# Mutating a helical minibinder against a YgjP-like protein

The target was a YgjP-like metallopeptidase domain-containing protein from Pseudomonadota.

Target sequence, possibly one domain of the protein: MSAVAEFIQGNGFLAEVIRANRRKTATIKVEAGKVSVVAPAGLSTSRIEEVIAKKNRWIKEKLLLHSQVMAVKPKEYVSGESFSYLGKNYRLKVIKGSPVSVKLVQGYLMVVTPEPLNPIRTKKLLEGWYREHAEKKLKEKSNRFAKQMGVHFASVGIKSFKSRWGSCSSDGHIQYNWRIIMAPNRIVDYVVVHELCHLIHHNHSPEFWREVGKVVPDYGEAKGWLKENSKVLFF

Starting 85-residue minibinder: MMTEEERKEKAERLRKIFKYAEEKMKAELEFLAGGLKYYVRKQYEEGKISKEEAENKIDDIDEAMDEVLEDRRLFYRYLERILLR

A model of the two together, with the target as the first chain:
């Protein structure tokens, strides 16, 4: 019984009904701008409609909040655009001039360039700034946590990754995605500790997570943060 | 001097040209990346590289594709900025 989806019309939204054999009560979920109800298999449609109606205000509030957060759009590299560093947001300020520079000044990431209209050049200058600061900070954190954890690594570097935040080779060569430096310090700490734990355990076994938990007890929250925020905050 | 209407019409024509060019480049890159990933998977299946090394190479291919596409998008934005100024 898997080919046809079941829907109920709410007030200003559609709710998908997902019937499950082991449920005792109906639960409303609002995720990614979609409304669903997970309900006992035998619960009548009218009873599900009653559950939705009782929670209609809450559902609409959650949908509104989600719509206000959404729409990842590509950076255009213009003044006023927001960029993050260690969990803080800075406004890009592109100024025509020489010599070329990139600096954090108060609430701004200030880029001085002879070609302020050229977003390729501005992107390269910003990336250079981020990579330089990421490399320095991640090396510092790796040394500090490695000492605390009693582990040794062969090298630390940075690179671009499509689908992950770092890697650790069997020889102890660690690479971090430089983009992680845009996240709050506690998230960066989690990623560093995660990669260092691979020096002890090569896979994501229960023993691996126990080691992570010794250093970052709330690592589940950091994992959740990365899942929810990776597309919105990074360029 | 261009009128606002002429500027809008020129911008629309440029975007159509850029969209067409971008679509053709994306199709070419997807075809190439598919072949390169197939080669990497074969190297892993033949025991010539580790699972970790294969995963890294595939990630590198995907990241390179994203970078080329992003640089092309920004190049079109640059052309718009100077041609419609």
């Amino acid at each position: 019984m898997s080919a046809v989806a079941e829907f109920i019309q709410g007030n200003g939204f559609l709710a998908e009904v997902i019937r499950a054999n082991r449920r005792k009560t109906a639960t409303i979920k609002v995720e990614a701008g979609k409304v669903s109800v997970v309900a006992p298999a035998g619960l009548s449609t009218s009873r599900i409609e009653e559950v939705i109606a009782k929670k209609n205000r809450w559902i609409k509030e959650k949908l509104l909040l989600h719509s206000q957060v959404m729409a990842v759009k590509p950076k255009e590299y213009v003044s006023g655009e927001s960029f993050s560093y260690l969990g803080k947001n800075y406004r890009l300020k592109v100024i025509k001039g020489s010599p070329v520079s990139v600096k954090l000044v108060q609430g701004y990431l200030m880029v001085v360039t002879p070609e302020p209209l050229n977003p390729i050049r501005t992107k390269k200058l910003l990336e250079g700034w981020y990579r330089e600061h990421a490399e320095k900070k991640l090396k510092e954190k790796s040394n500090r946590f490695a000492k605390q954890m009693g582990v040794h690594f062969a090298s630390v570097g940075i690179k671009s990754f499509k689908s992950r935040w770092g890697s650790c080779s069997s020889d102890g060569h660690i690479q971090y995605n430089w983009r992680i430096i845009m996240a709050p310090n506690r998230i960066v700490d989690y990623v560093v500790v995660h990669e260092l734990c691979h020096l002890i355990h090569h896979n994501h076994s229960p023993e691996f997570w126990r080691e992570v938990g010794k250093v970052v007890p709330d690592y589940g929250e950091a994992k959740g943060w990365l899942k929810e925020n990776s597309k919105v905050l990074f360029f | 001097m261009m009128t606002e209407e002429e500027r809008k019409e020129k911008a629309e024509r440029l975007r159509k040209i850029f969209k067409y060019a971008e679509e053709k480049m994306k199709a070419e890159l997807e075809f190439l990346a598919g072949g390169l990933k197939y080669y990497v998977r074969k190297q892993y299946e033949e025991g010539k590289i580790s699972k970790e090394e294969a995963e890294n190479k595939i990630d590198d291919i995907d990241e390179a594709m994203d970078e080329v596409l992003e640089d092309r998008r920004l190049f079109y934005r640059y052309l718009e900025r100077i041609l419609l100024r």

The target's site joined a basic stretch, K159 to R164, with a patch formed by P74 to V78 and L117 to K123. The binder's second helix lay across both, with an acidic segment facing the basic stretch and its C-terminal end facing the patch.

All structures and outcomes here were computed, so statements about binding describe predicted interface quality without experimental support. Each design was made from the parent, the best so far, and its mutations were kept only if predicted binding improved. Below, residues belong to the binder unless marked as the target's.

## E55->N, D62->Q and E70->M

This design was predicted to bind far worse. M70 settled against target K123, but Q62 only grazed target K162, where D62 had packed. The binder shifted, and D59 lost its contacts with target F161 and K162. Removing acids near basic residues may have been costly.

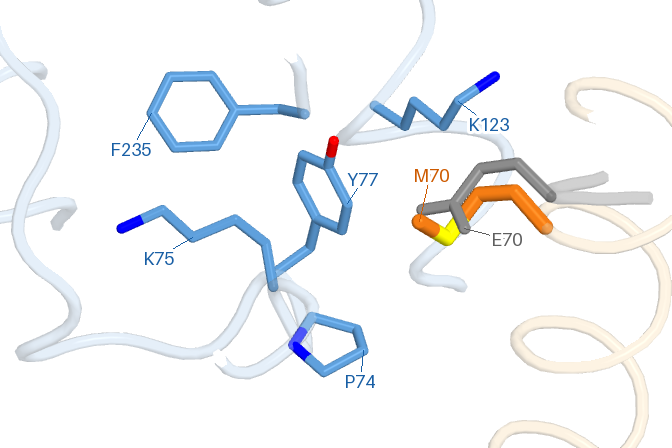
E70->M, with the old side chain gray, the new one orange and target residues, including K75, Y77 and K123, blue. Dashes in these pictures mark polar contacts in a single prediction; the description keeps to bonds found in a majority of the models.

## D66->W, R81->A and R85->W

Predicted binding was worse. W66 still lay against target K162 but could not form the salt bridge. A81 lost arginine's hydrogen bonds to the backbone of target E76 and L117, and W85 left target L117. The binder moved, again disturbing D59.

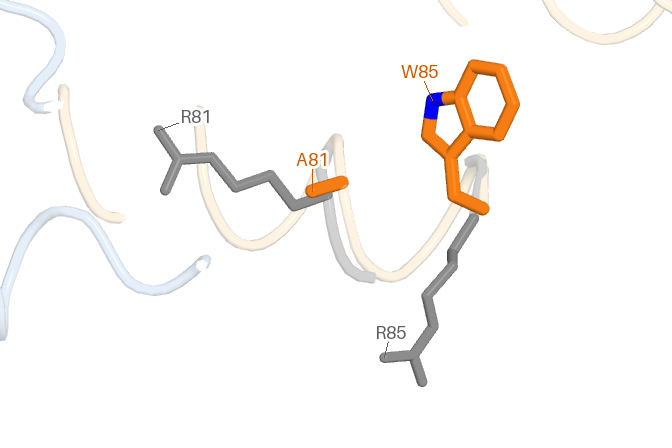
R81->A and R85->W, with the old binder laid onto the new pose.

## E55->D, D60->N and Y78->L

The model predicted worse binding. N60 replaced a salt bridge to target K159 with a hydrogen bond, and N56 switched from target R164 to that lysine. Y78 had covered target L117, N118 and P119, whereas the smaller leucine reached only target N118.

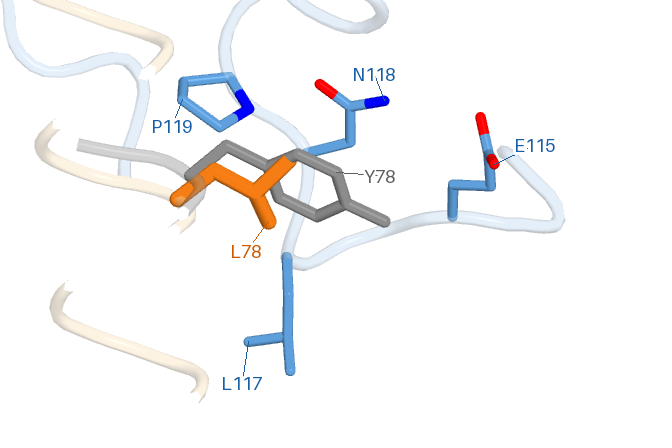
Y78->L beside target L117, N118 and P119.

## E52->D, D59->F and L74->I

This combination was predicted to bind far worse and could not be placed reliably. In the parent, D59 hydrogen-bonded to the backbone of target K162 and S163, which a phenylalanine side chain cannot do. L74 nestled among target Y77, P119, I120 and K123, where isoleucine's different branching may have fitted poorly.

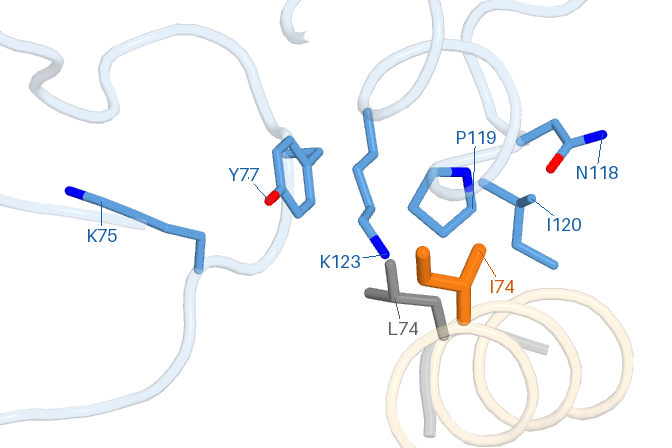
L74->I laid onto the parent's pose, near target Y77, P119, I120 and K123.

## E52->L, R77->T and Y78->E

Binding was predicted to be far worse, with no dependable pose. The mutations removed the arginine paired with target E76 and put a charge where the tyrosine ring had covered target L117 to P119. Either could have contributed.

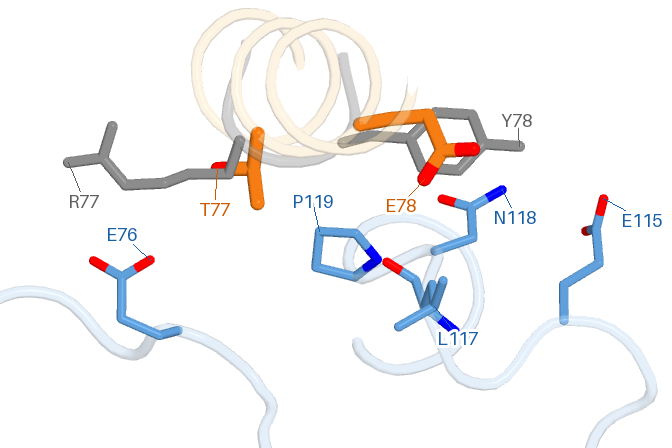
Y78->E and R77->T laid onto the parent's pose, near target E76, L117 and P119.

## G34->R, D59->E and L74->I

The design was predicted to bind far worse, and its placement was uncertain. G34 had made no lasting contact. E59 kept the charge but was perhaps too long for aspartate's backbone hydrogen bonds, although the recurrence of I74 confounded that reading.

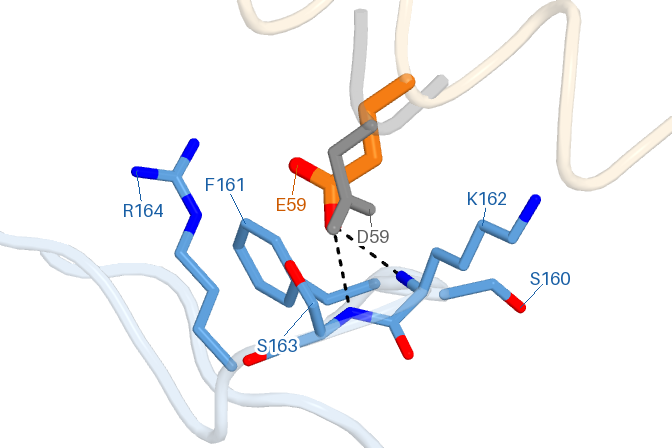
D59->E beside target F161, K162 and S163.

## E70->N, R73->K and R81->Y

Far worse binding was predicted, without a trustworthy pose. R73 had bonded to the backbone of target K75 and paired with target E76, while R81 bonded to nearby target backbone. Lysine and tyrosine probably could not reproduce arginine's spread of hydrogen-bond donors.

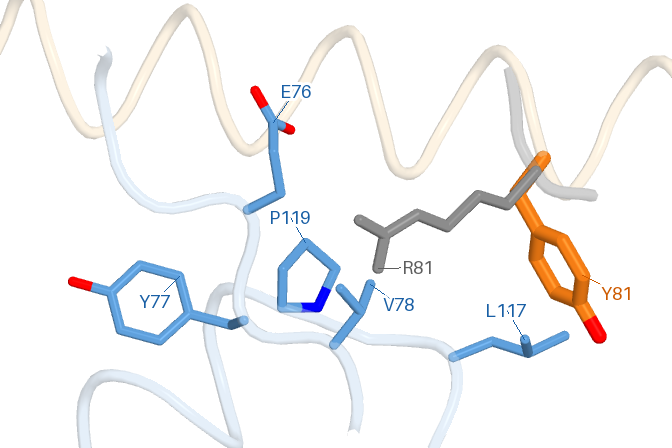
R81->Y laid onto the parent's pose, near target E76, L117 and P119.

## Y20->K, E23->K and E45->K

Predicted binding stayed about the same. All three positions lay on the first helix and had no lasting target contact before or after, which probably explained why so much added positive charge was tolerated.

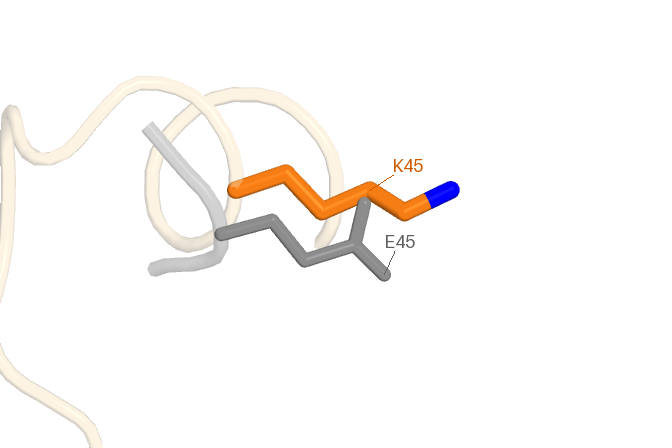
E45->K, with no target residue close enough to draw.

## E63->V, M65->A and R85->Q

This design was predicted to bind better and became the parent. V63 gave up a salt bridge to target R179 but extended its packing from target S160 to F161 and K162. Position 65 remained out of contact, Q85 only brushed target L117, and E67 lost its salt bridge to target K123. Valine's compact nonpolar surface plausibly outweighed these losses, though it was not tested alone.

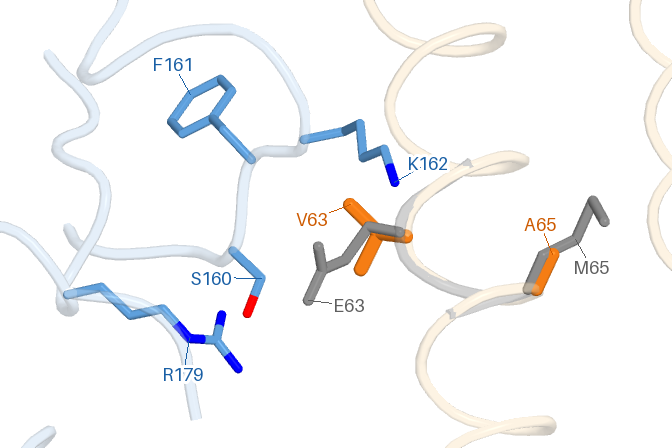
E63->V and M65->A, with target S160, F161, K162 and R179.

## E22->L, K24->E and D62->E

Against the new parent, predicted binding was essentially unchanged. Positions 22 and 24 stayed clear of the target, and E62 rested on target K162 as aspartate had, preserving the charge.

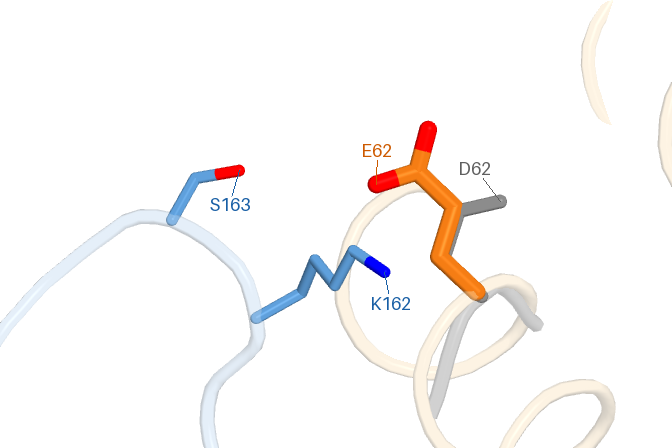
D62->E beside target K162 and S163.

## E55->K, V63->E and L74->I

These mutations gave far worse predicted binding and no reliable placement. K55 put a positive charge where it could repel target R164, and I74 again altered the leucine contact. E63 had supported a pose in the starting design, so that reversion alone seemed an unlikely cause.

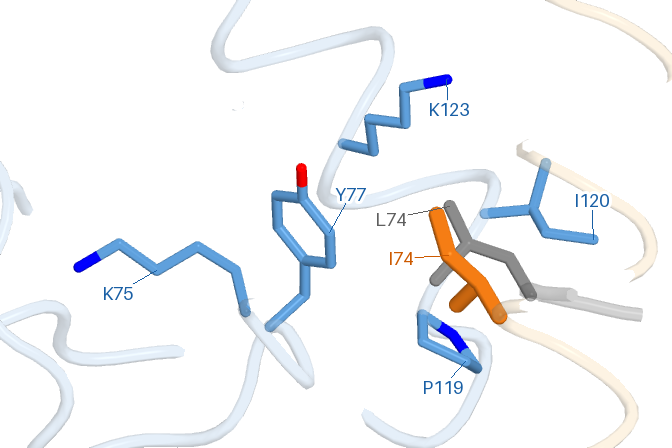
L74->I among target Y77, P119, I120 and K123.

## E52->R, E55->T and L74->M

This design was predicted to bind far worse, its pose unresolved. Flexible methionine may have filled leucine's place poorly. The acids near target S169 and R164 had made only glancing contact, but replacing them could also have reduced attraction to the basic stretch.

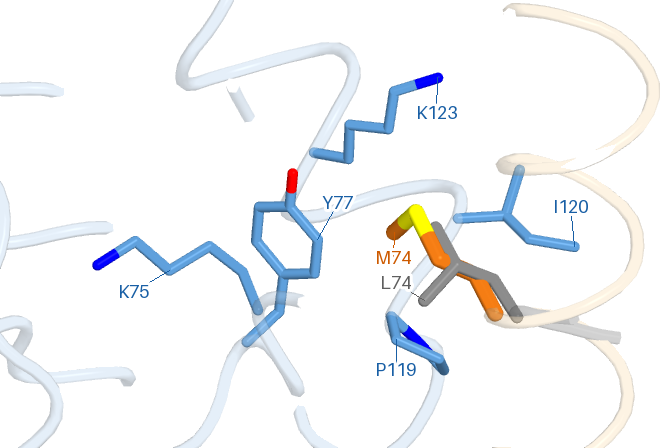
L74->M laid onto the parent's pose, near target Y77, P119, I120 and K123.

## D59->R, D62->E and R81->F

The prediction was for far worse binding, with no credible pose. Because E62 had been tolerated, suspicion fell on the others. R59 brought a long cation toward target K162, and F81 lacked arginine's side-chain donors for the target backbone.

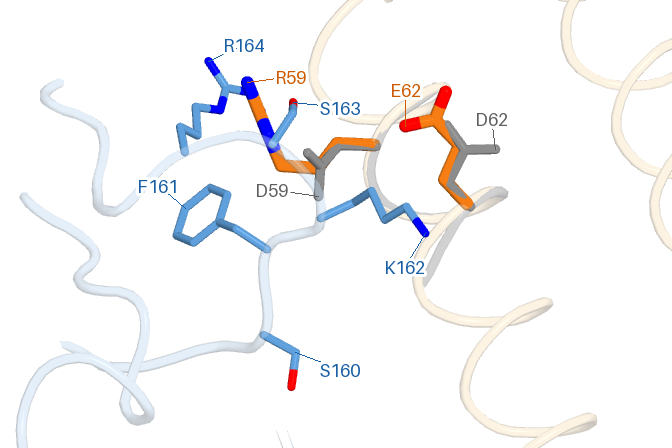
D59->R and D62->E laid onto the parent's pose, near target K162, S163 and R164.

## N56->D, D59->N and D71->E

Predicted binding was better, making this design the parent. D56 turned a hydrogen bond with target R164 into a salt bridge. N59 stayed against target F161 and bonded to the backbone of target S160 and K162. E71 traded a salt bridge to target K123 for packing against target I120. The gain could not be assigned to one mutation.

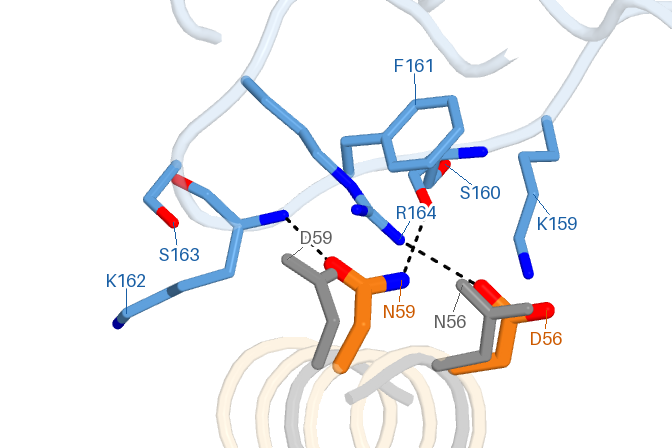
D59->N and N56->D beside target S160, F161, K162 and R164.

## D60->N, E70->M and L74->P

The design was predicted to bind far worse and had no convincing placement. Proline lacks a backbone NH and probably distorted the helix while removing leucine's packing. N60 and M70 also neutralized acids beside target K159 and K123.

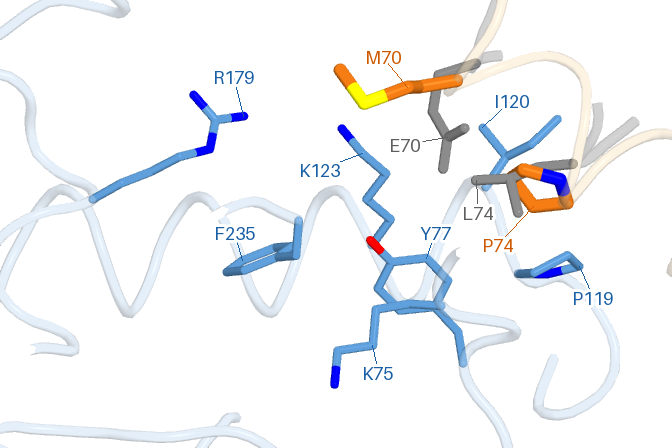
L74->P and E70->M laid onto the parent's pose, near target Y77, P119 and K123.

## Y20->K, G34->A and D62->E

This design was predicted to bind about as well as the parent. K20 stayed off the target, A34 just reached target F7, and E62 again preserved the contact with target K162.

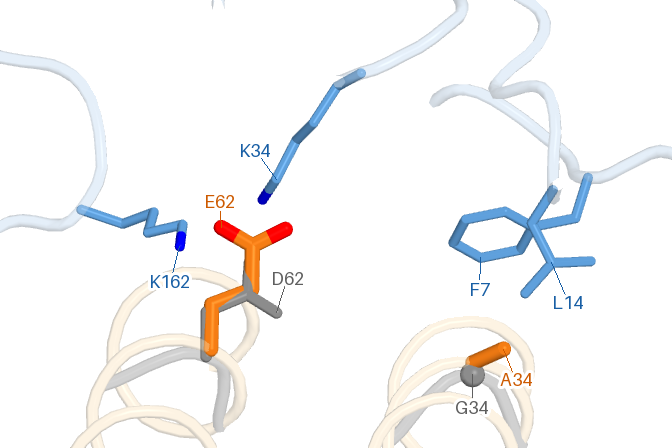
D62->E and G34->A near target K162 and F7, with the old binder laid onto the new pose.

## D56->Q, D66->N and F75->L

Worse binding was predicted. The neutral amides lost the salt bridges to target R164 and K162, and a new bridge from D62 to that lysine apparently did not compensate. L75, like phenylalanine, only skimmed target I120, while E71 lost its packing there.

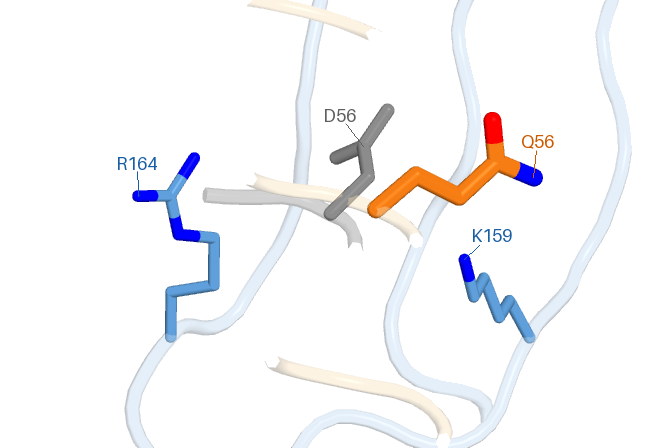
D56->Q beside target K159 and R164.

## N59->D, D66->W and F75->L

Predicted binding was about level with the parent's. D59 regained its original hydrogen bonds, and L75 remained marginal. W66 lost the salt bridge but spread over target K162, R179 and F235, perhaps offsetting packing lost by E70 and E71. Its tolerance here hinted that the earlier W66 design had suffered more from losing its arginines.

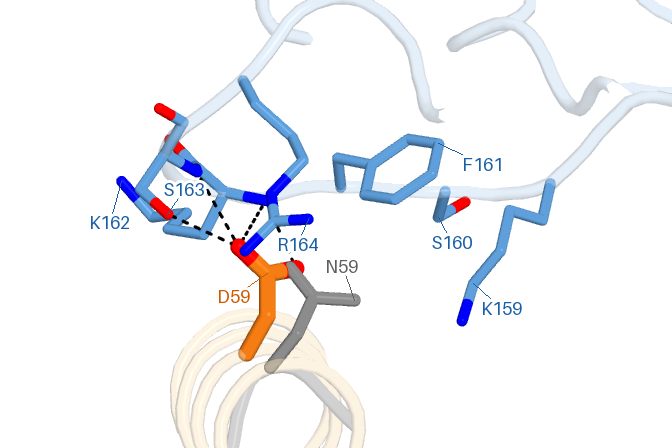
N59->D beside target S160, F161, K162 and S163.

## The final design and what the target wanted

The best design carried N56->D, D59->N, E63->V, M65->A, D71->E and R85->Q. It was predicted to bind far better than the start, with a confidently modelled interface.

Final sequence: MMTEEERKEKAERLRKIFKYAEEKMKAELEFLAGGLKYYVRKQYEEGKISKEEAEDKINDIDVAADEVLEERRLFYRYLERILLQ

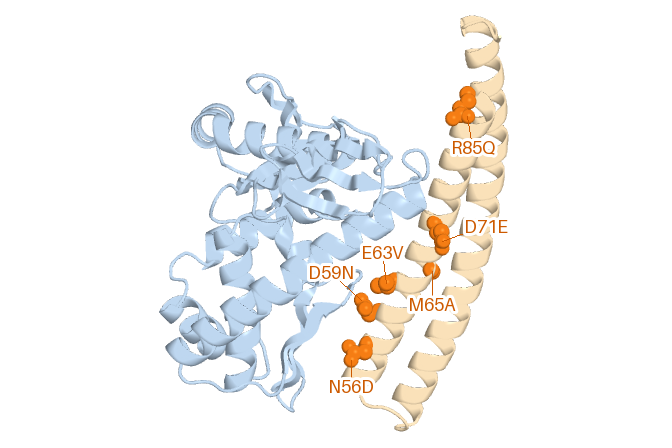
The final complex, with the target pale blue, the binder pale orange and side chains that differ from the start as orange spheres.

Mutations always came in groups, so preferences at single positions remained inferences. Along the target's basic stretch, the predictions favored acids at 56 and 60 to meet target R164 and K159, either acid at 62, and a compact nonpolar valine at 63. Position 59 suited a short aspartate or asparagine that bonded to the target backbone. Position 66 accepted aspartate for charge pairing or, in one setting, tryptophan for packing.

At the other patch, the predictions favored leucine at 74, tyrosine's broad ring at 78, and arginines at 73, 77 and 81 to engage target E76 and nearby backbone. The changes to avoid were replacing L74, lengthening or enlarging residue 59, removing those arginines or Y78, and stripping acids wholesale from the face opposite the basic stretch. First-helix positions away from the target offered the most freedom, but no predicted gain.